# Mutating a nanobody against a DUF4183 protein

A phenylalanine on a β-strand, the second of two close to the N terminus, is the most distinctive residue on the surface considered here. It belongs to our target, a DUF4183 domain-containing protein from Burkholderiaceae.

The target sequence is: MALPDFIFTGEAVLSANGTSQYVAVPATGTPTQVILTNLGPAVAYVGYGTTVTVATGHPLVQNVPVVMNLNSATNIAAITTGDPAQIRITAGK

The starting nanobody is: QVQLVESGGGLVQAGGSLRLSCAASGSTLSDYFTGWYRQAPGKQRELVAAINSNGRIGYADSVKGRFTLSRDNAKNTVYLQMNSLKPEDTAVYYCNVASYGEYWGQGTQVTVSS

Predicted complex (target, then binder):
Amino acid sequence: MALPDFIFTGEAVLSANGTSQYVAVPATGTPTQVILTNLGPAVAYVGYGTTVTVATGHPLVQNVPVVMNLNSATNIAAITTGDPAQIRITAGK
Amino acid sequence: QVQLVESGGGLVQAGGSLRLSCAASGSTLSDYFTGWYRQAPGKQRELVAAINSNGRIGYADSVKGRFTLSRDNAKNTVYLQMNSLKPEDTAVYYCNVASYGEYWGQGTQVTVSS
Repeated sequence: MALPDFIFTGEAVLSANGTSQYVAVPATGTPTQVILTNLGPAVAYVGYGTTVTVATGHPLVQNVPVVMNLNSATNIAAITTGDPAQIRITAGK
Repeated sequence: QVQLVESGGGLVQAGGSLRLSCAASGSTLSDYFTGWYRQAPGKQRELVAAINSNGRIGYADSVKGRFTLSRDNAKNTVYLQMNSLKPEDTAVYYCNVASYGEYWGQGTQVTVSS
């Protein structure tokens, strides 16, 4: 069964480091999902909301995209173990 | 050192077609989220079509059904077939490879006259 094409509604960039960072998901188009792409170089740990820890976050390795349902969340948070990572957030439905 | 070369832009009448190409060197496109963005004067750059490393393709709602993204891995090239073009599609189209340091082409102008 083929997955339907993703309909993009917006995007954001989140610069993650050793301190929890967050960005708002663009609300335009009422997205229900995000594609998270870690551009690297460090592994990042992501979660919903404004705060995440390495222990609570989902690991996002460089160049391996993850799709998350937003479930009404308005922010994505990310942290690394210290080195930087740049995360592209592609919102859609 | 990743290099991206876009081609295929031009002036076309409404209802016409263009095929954009983005050839890459220094990187294997299939390993990355790769796509086309566009920017019209006075507007923010928007994602038009992209393919991720697992092969899933996505489109902006405004182009779905009219634009088709494809990738030729042997040529390390991604294409955007643009059909049924409208004046609102007028923009500079950029190829992007989503990796650390982000790589962009120089852009190719698409102008759709009414």

None of these binders has been made or assayed, so every structure and binding effect is a prediction. Numbering runs sequentially along each chain and follows no antibody scheme. Each variant is built from and compared with the parent sequence, the best design so far. Initially that is the starting nanobody, which has no reliably modelled position on the target.

1. We begin in CDR3 with alanine 98 to leucine; without a settled pose, the alanine has no known partner. The mutation is predicted to diminish binding and is dropped. The larger side chain leaves the docking just as uncertain.

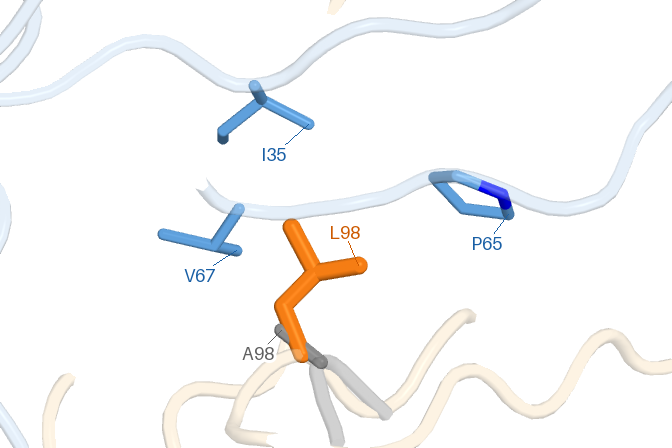
Alanine 98 to leucine is superposed near target Ile35, Pro65 and Val67, with the old side chain gray, the new one orange and target residues blue. These views use one predicted model apiece and draw its polar contacts as dashes; a bond that most other predictions lack is treated as absent in the text.

2. In CDR2, tyrosine 59 to glutamate trades an aromatic ring for a negative charge. This variant underperforms in silico. Neither residue can be placed against the target, so no contact explains the loss.

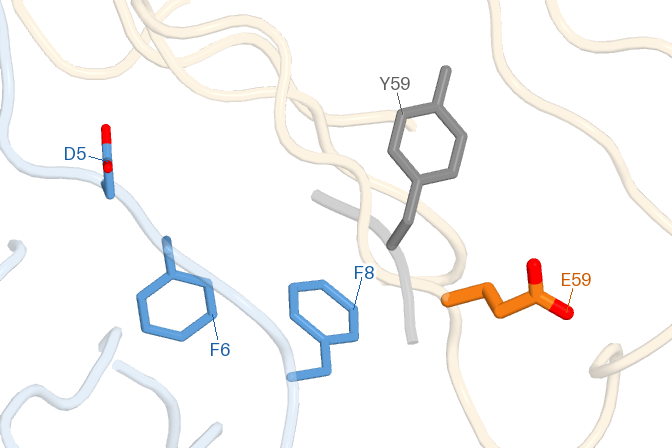
Tyrosine 59 to glutamate is shown with target Asp5, Phe6 and Phe8.

3. Three CDR2 mutations come together: serine 53 to arginine, arginine 56 to lysine and tyrosine 59 to alanine. Predicted binding falls. The loop gains positive charge and loses a ring, but the complex stays undefined and the effects cannot be separated.

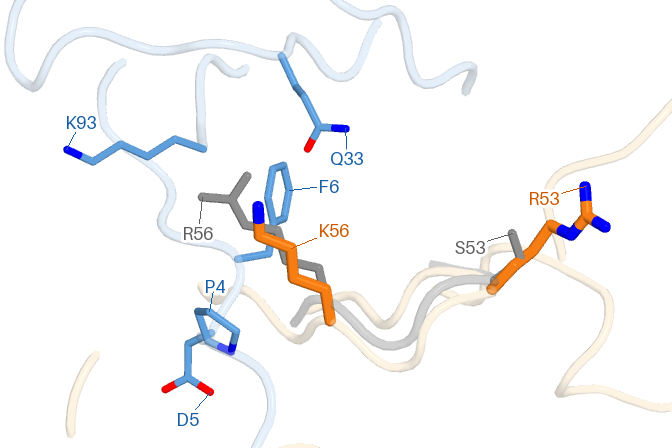
Arginine 56 to lysine and serine 53 to arginine are overlaid near target Pro4, Asp5, Phe6 and Gln33.

4. Isoleucine 57 to valine and glycine 58 to leucine in CDR2 accompany tyrosine 100 to glycine in CDR3. In silico, the combination does worse than the parent sequence. Exchanging glycines could alter the flexibility of both loops, though there is no trustworthy pose to support that idea.

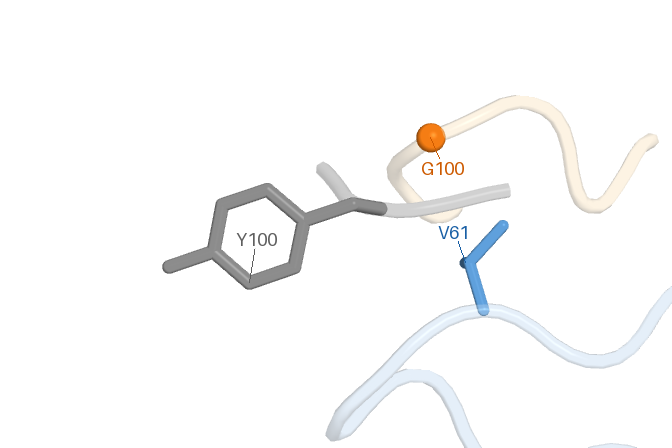
Tyrosine 100 to glycine is overlaid beside target Val61.

5. Isoleucine 57 to valine now comes alone, removing one carbon while keeping the β-branch. Even this is predicted to diminish binding. The nanobody remains unplaced, and the cause is unclear.

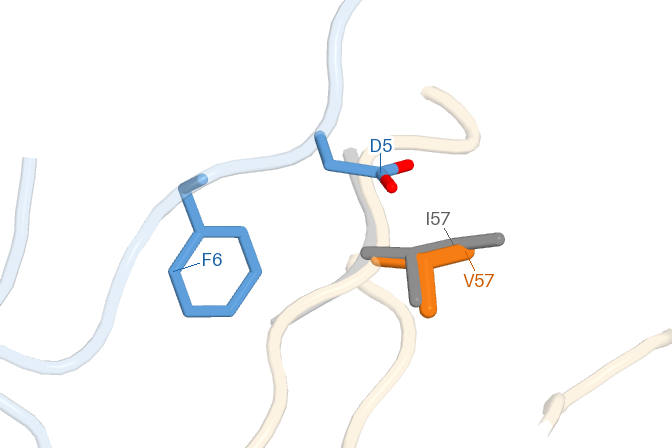
Isoleucine 57 to valine is superposed near target Asp5 and Phe6.

6. Arginine 56 to glutamine, tyrosine 59 to leucine and serine 99 to isoleucine remove a charge from CDR2 and add aliphatic side chains to CDR2 and CDR3. The set underperforms in silico, again with no dependable interface to inspect.

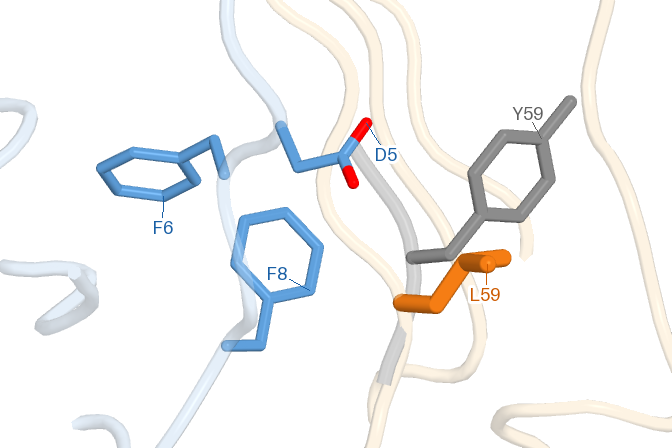
Tyrosine 59 to leucine appears with target Asp5, Phe6 and Phe8.

7. Tyrosine 59 to phenylalanine keeps the CDR2 ring and removes only its hydroxyl. Binding is expected to weaken. With the docking unresolved, we cannot blame any particular hydrogen bond.

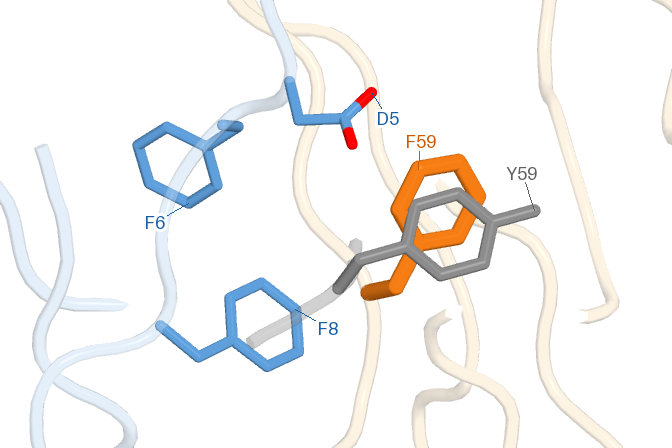
Tyrosine 59 to phenylalanine is drawn beside target Asp5, Phe6 and Phe8.

8. Alanine 50 to isoleucine, asparagine 52 to methionine and glycine 58 to isoleucine make CDR2 bulkier and greasier. Together they are predicted to diminish binding. No clear pose emerges, suggesting that extra hydrophobic surface is not enough by itself.

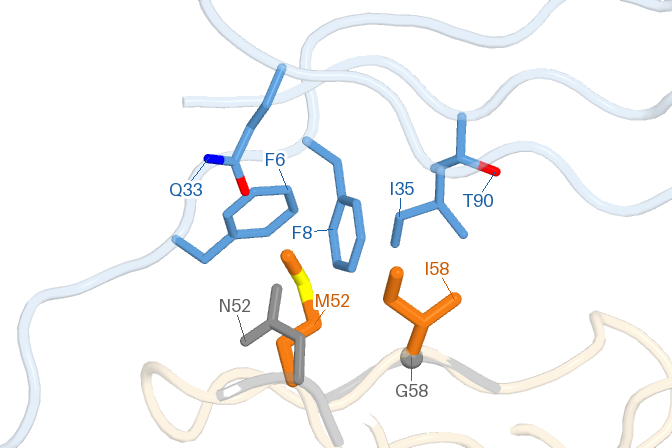
Asparagine 52 to methionine and glycine 58 to isoleucine are overlaid near target Phe6, Phe8, Ile35 and Thr90.

9. Tyrosine 32 to asparagine in CDR1 joins serine 99 to glutamate and tyrosine 100 to phenylalanine in CDR3. The variant underperforms in silico and offers no reliable contacts to interpret. The starting nanobody is still the parent sequence.

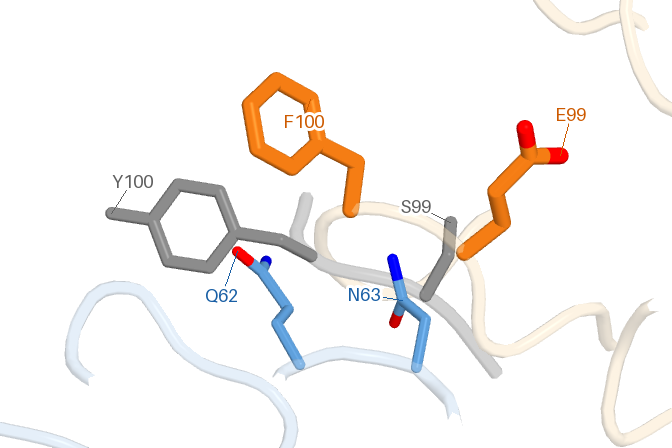
Tyrosine 100 to phenylalanine and serine 99 to glutamate are superposed near target Gln62 and Asn63.

10. Asparagine 52 to tyrosine replaces a small CDR2 amide, which has no assignable contacts, with a phenol. This is predicted to boost binding greatly, and the variant becomes the parent sequence. The nanobody now docks in a defined way, with its Tyr52 lying against target Phe8, Ile35 and Pro65 and hydrogen bonding to target Thr90. A broad, rigid ring probably covers this nonpolar patch well enough to anchor the complex.

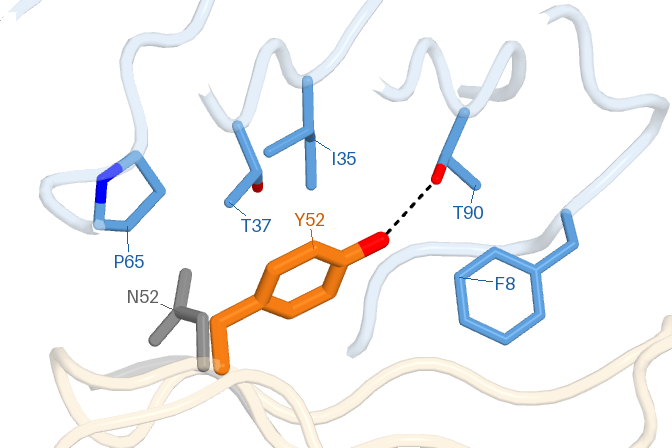
Asparagine 52 to tyrosine is shown among target Phe8, Ile35, Thr37, Pro65 and Thr90.

11. Tyrosine 52 to asparagine is combined with arginine 56 to lysine and tyrosine 100 to aspartate. In the parent sequence, Tyr52 covers the nonpolar patch, and Arg56 rests on target Phe6 while hydrogen bonding to the backbone of target Pro4. Binder Tyr100 meets target Gly40 and Pro41 and shares a main-chain hydrogen bond with target Leu39. Predicted binding drops sharply, so the set is discarded. The defined pose disappears, plausibly because the ring at 52 is gone, although the other mutations may contribute.

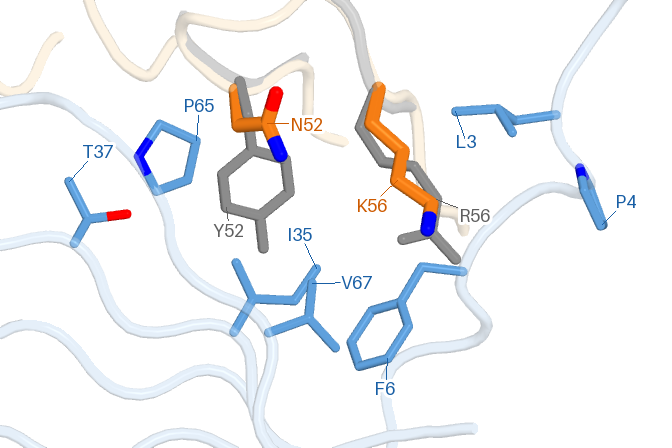
Arginine 56 to lysine and tyrosine 52 to asparagine are overlaid near target Pro4, Phe6, Ile35 and Pro65.

12. Tyrosine 52 to glutamine alters only the residue that touches target Phe8, Ile35, Pro65 and Thr90. It underperforms in silico by a wide margin, and the tyrosine stays. Gln52 reaches just Ile35, while binder Leu47 loses target Glu11 and binder Asn54 loses target Pro65. A flexible amide apparently cannot replace the ring, which may also help seat its neighbours.

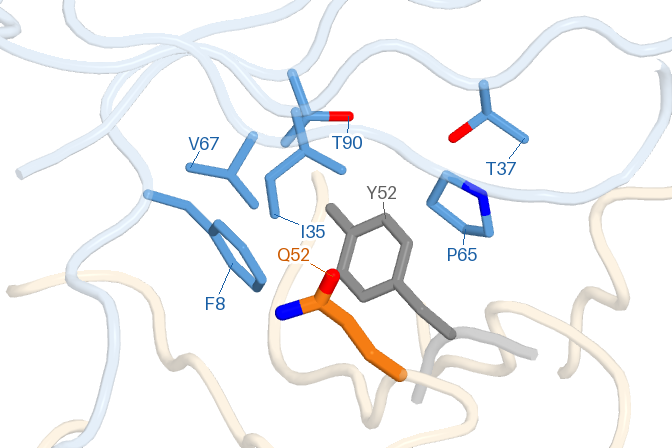
Tyrosine 52 to glutamine appears among target Phe8, Ile35, Pro65 and Thr90.

13. Next come isoleucine 57 to lysine, serine 99 to isoleucine and glutamate 102 to tyrosine. Binder Ile57 pairs its backbone with that of target Phe6. In CDR3, Ser99 grazes target Leu39, while Glu102 lies against that leucine and forms a salt bridge with target Arg88. Predicted binding is essentially unchanged, and the parent sequence is retained. Lys57 keeps the backbone bond and Ile99 still only brushes Leu39, but Tyr102 finds no lasting partner. Binder Leu47 also loses target Glu11, and binder Tyr100 loses its bond to Leu39. Either these contacts and the salt bridge matter little, or something in the combination compensates.

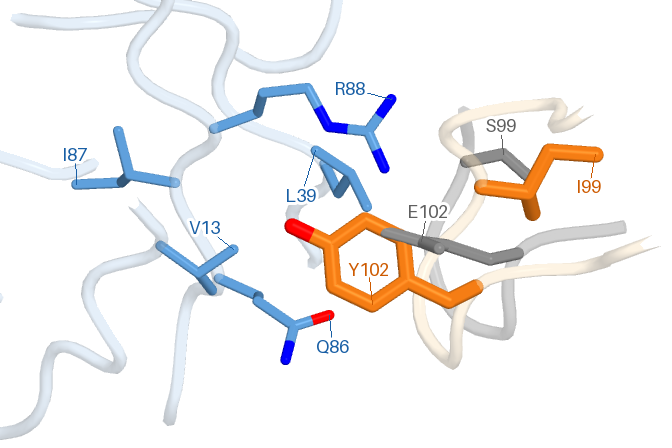
Glutamate 102 to tyrosine and serine 99 to isoleucine are drawn with target Val13, Leu39 and Arg88.

14. This variant carries tyrosine 59 to phenylalanine, alanine 98 to leucine and tyrosine 100 to aspartate. Binder Tyr59 rests on target Asp5 and makes backbone hydrogen bonds with Phe6 and Phe8. Binder Ala98 touches target Leu39, and Tyr100 runs along target Leu39, Gly40 and Pro41. The trio outperforms in silico and becomes the parent sequence. Phe59 keeps the tyrosine's contacts, Leu98 lies on Leu39, and Asp100 only skims target Gln62. Binder Ser99 gains a backbone hydrogen bond to target Asn63. Meanwhile, binder Tyr32 and Leu47 part from target Asn63 and Glu11 respectively, and Tyr52 loses its hydrogen bond to target Thr90. Leucine may cover Leu39 better than alanine does, but no single mutation can take the credit. Phe59 and Leu98 each underperform alone in the starting nanobody, so any benefit may depend on Tyr52 or on their being combined.

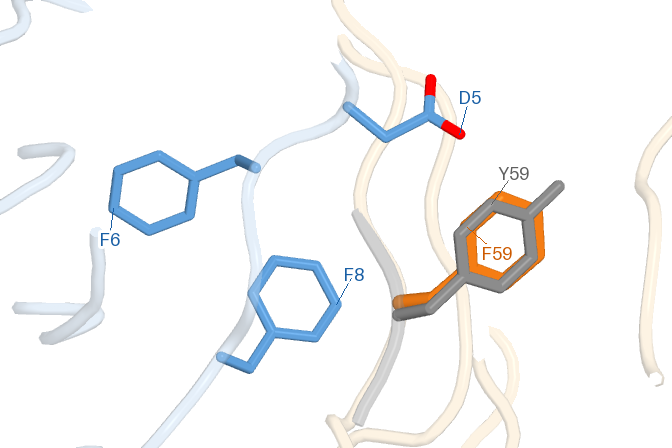
Tyrosine 59 to phenylalanine is shown alongside target Asp5, Phe6 and Phe8.

15. Serine 53 to glutamine and arginine 56 to tryptophan come with aspartate 100 to threonine. Beforehand, binder Ser53 hydrogen bonds to the backbone of target Asn63, Arg56 leans on target Phe6, and Asp100 grazes target Gln62. The mutations are predicted to diminish binding severely and are not kept. Gln53 preserves the hydrogen bond and adds target Pro65, Trp56 lies on target Asp5 and Val67 instead of Phe6, and Thr100 brushes Asn63. Binder Leu98 also reaches Asn63, but binder Asn54 and Phe59 lose Pro65 and Asp5 respectively. Perhaps the added bulk unseats CDR2, though the change at 100 cannot be excluded.

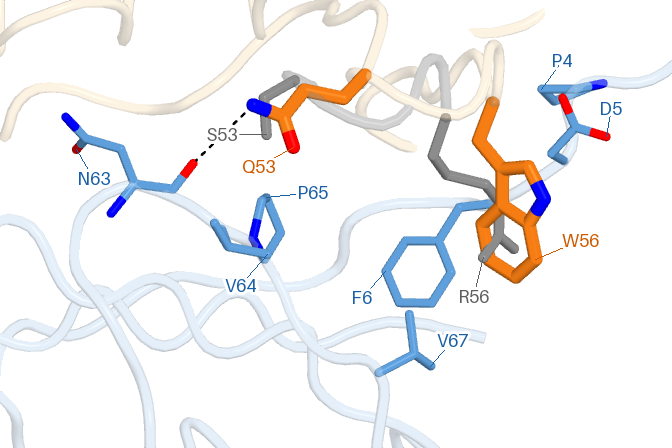
Arginine 56 to tryptophan and serine 53 to glutamine appear with target Asp5, Phe6, Asn63, Pro65 and Val67.

16. Serine 53 to threonine, arginine 56 to valine and isoleucine 57 to valine all fall in CDR2. The old residues respectively bond to the target's Asn63 backbone, lean on its Phe6 and pair with the Phe6 backbone. The variant outperforms the parent sequence in silico and replaces it. Val57 keeps the backbone pairing. Thr53 gives up the hydrogen bond and lightly touches target Asn63 and Pro65, while Val56 skims target Phe6, Ile35 and Val67. Such faint contacts do not explain the gain, although compact β-branched residues might steady the CDR2 hairpin.

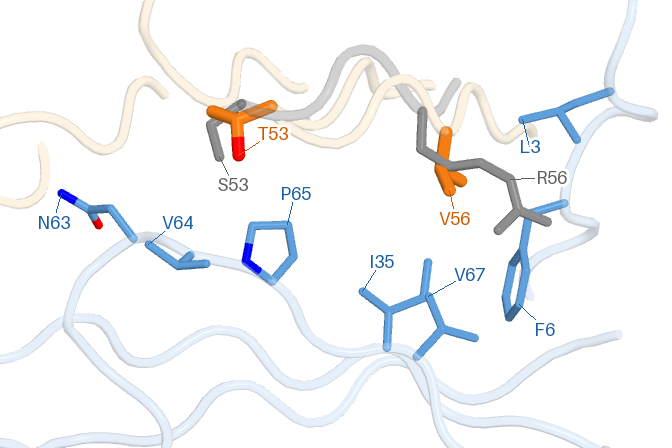
Arginine 56 to valine and serine 53 to threonine appear with target Phe6, Ile35, Asn63, Pro65 and Val67.

Variant 16 is the best design overall, with a confidently modelled interface and far better predicted binding than the start. It carries Tyr52 from variant 10; Phe59, Leu98 and Asp100 from variant 14; and its own Thr53, Val56 and Val57.

Its sequence is: QVQLVESGGGLVQAGGSLRLSCAASGSTLSDYFTGWYRQAPGKQRELVAAIYTNGVVGFADSVKGRFTLSRDNAKNTVYLQMNSLKPEDTAVYYCNVLSDGEYWGQGTQVTVSS

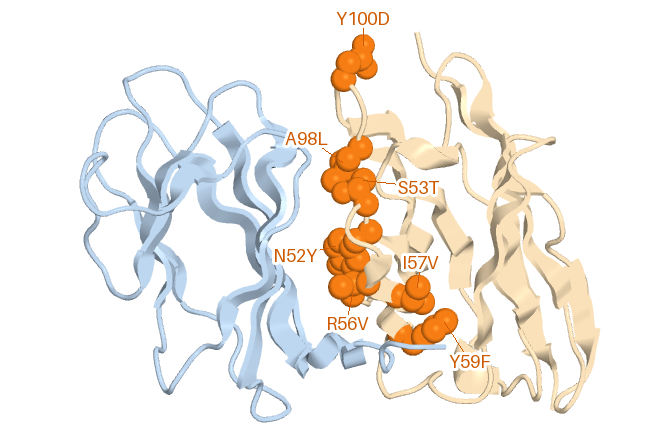
The whole final complex shows the target in pale blue and the binder in pale orange, with side chains that differ from the start as orange spheres.

Above all, the predictions favor an aromatic ring at binder position 52, set against target Phe8, Ile35 and Pro65. Tyrosine is the only ring tried there, and its hydrogen bond to target Thr90 appears dispensable. Binder Leu47 and Ala50 add nonpolar cover for Phe8, and binder Asn54 adjoins Pro65. Alongside, binder positions 57 and 59 pair through their backbones with target Phe6 and Phe8, a role compatible with strand-forming valine and phenylalanine. Framework Asp61 and Lys64 rest on target Ile7.

In CDR3, the favored combination puts a hydrophobic leucine at 98 against target Leu39 and Arg88, with a backbone hydrogen bond from Ser99 to target Asn63. Polar partners meet the target's charges: binder Tyr37 bonds to Glu11 and Arg88, and binder Asn96 and Glu102 also engage Arg88, though the salt bridge may be optional. The predictions argue against an amide at 52 and against hydrophobic bulk added without that anchor. At 53 and 56 they lean toward compact threonine and valine over glutamine and tryptophan, a preference that rests only on combined mutations.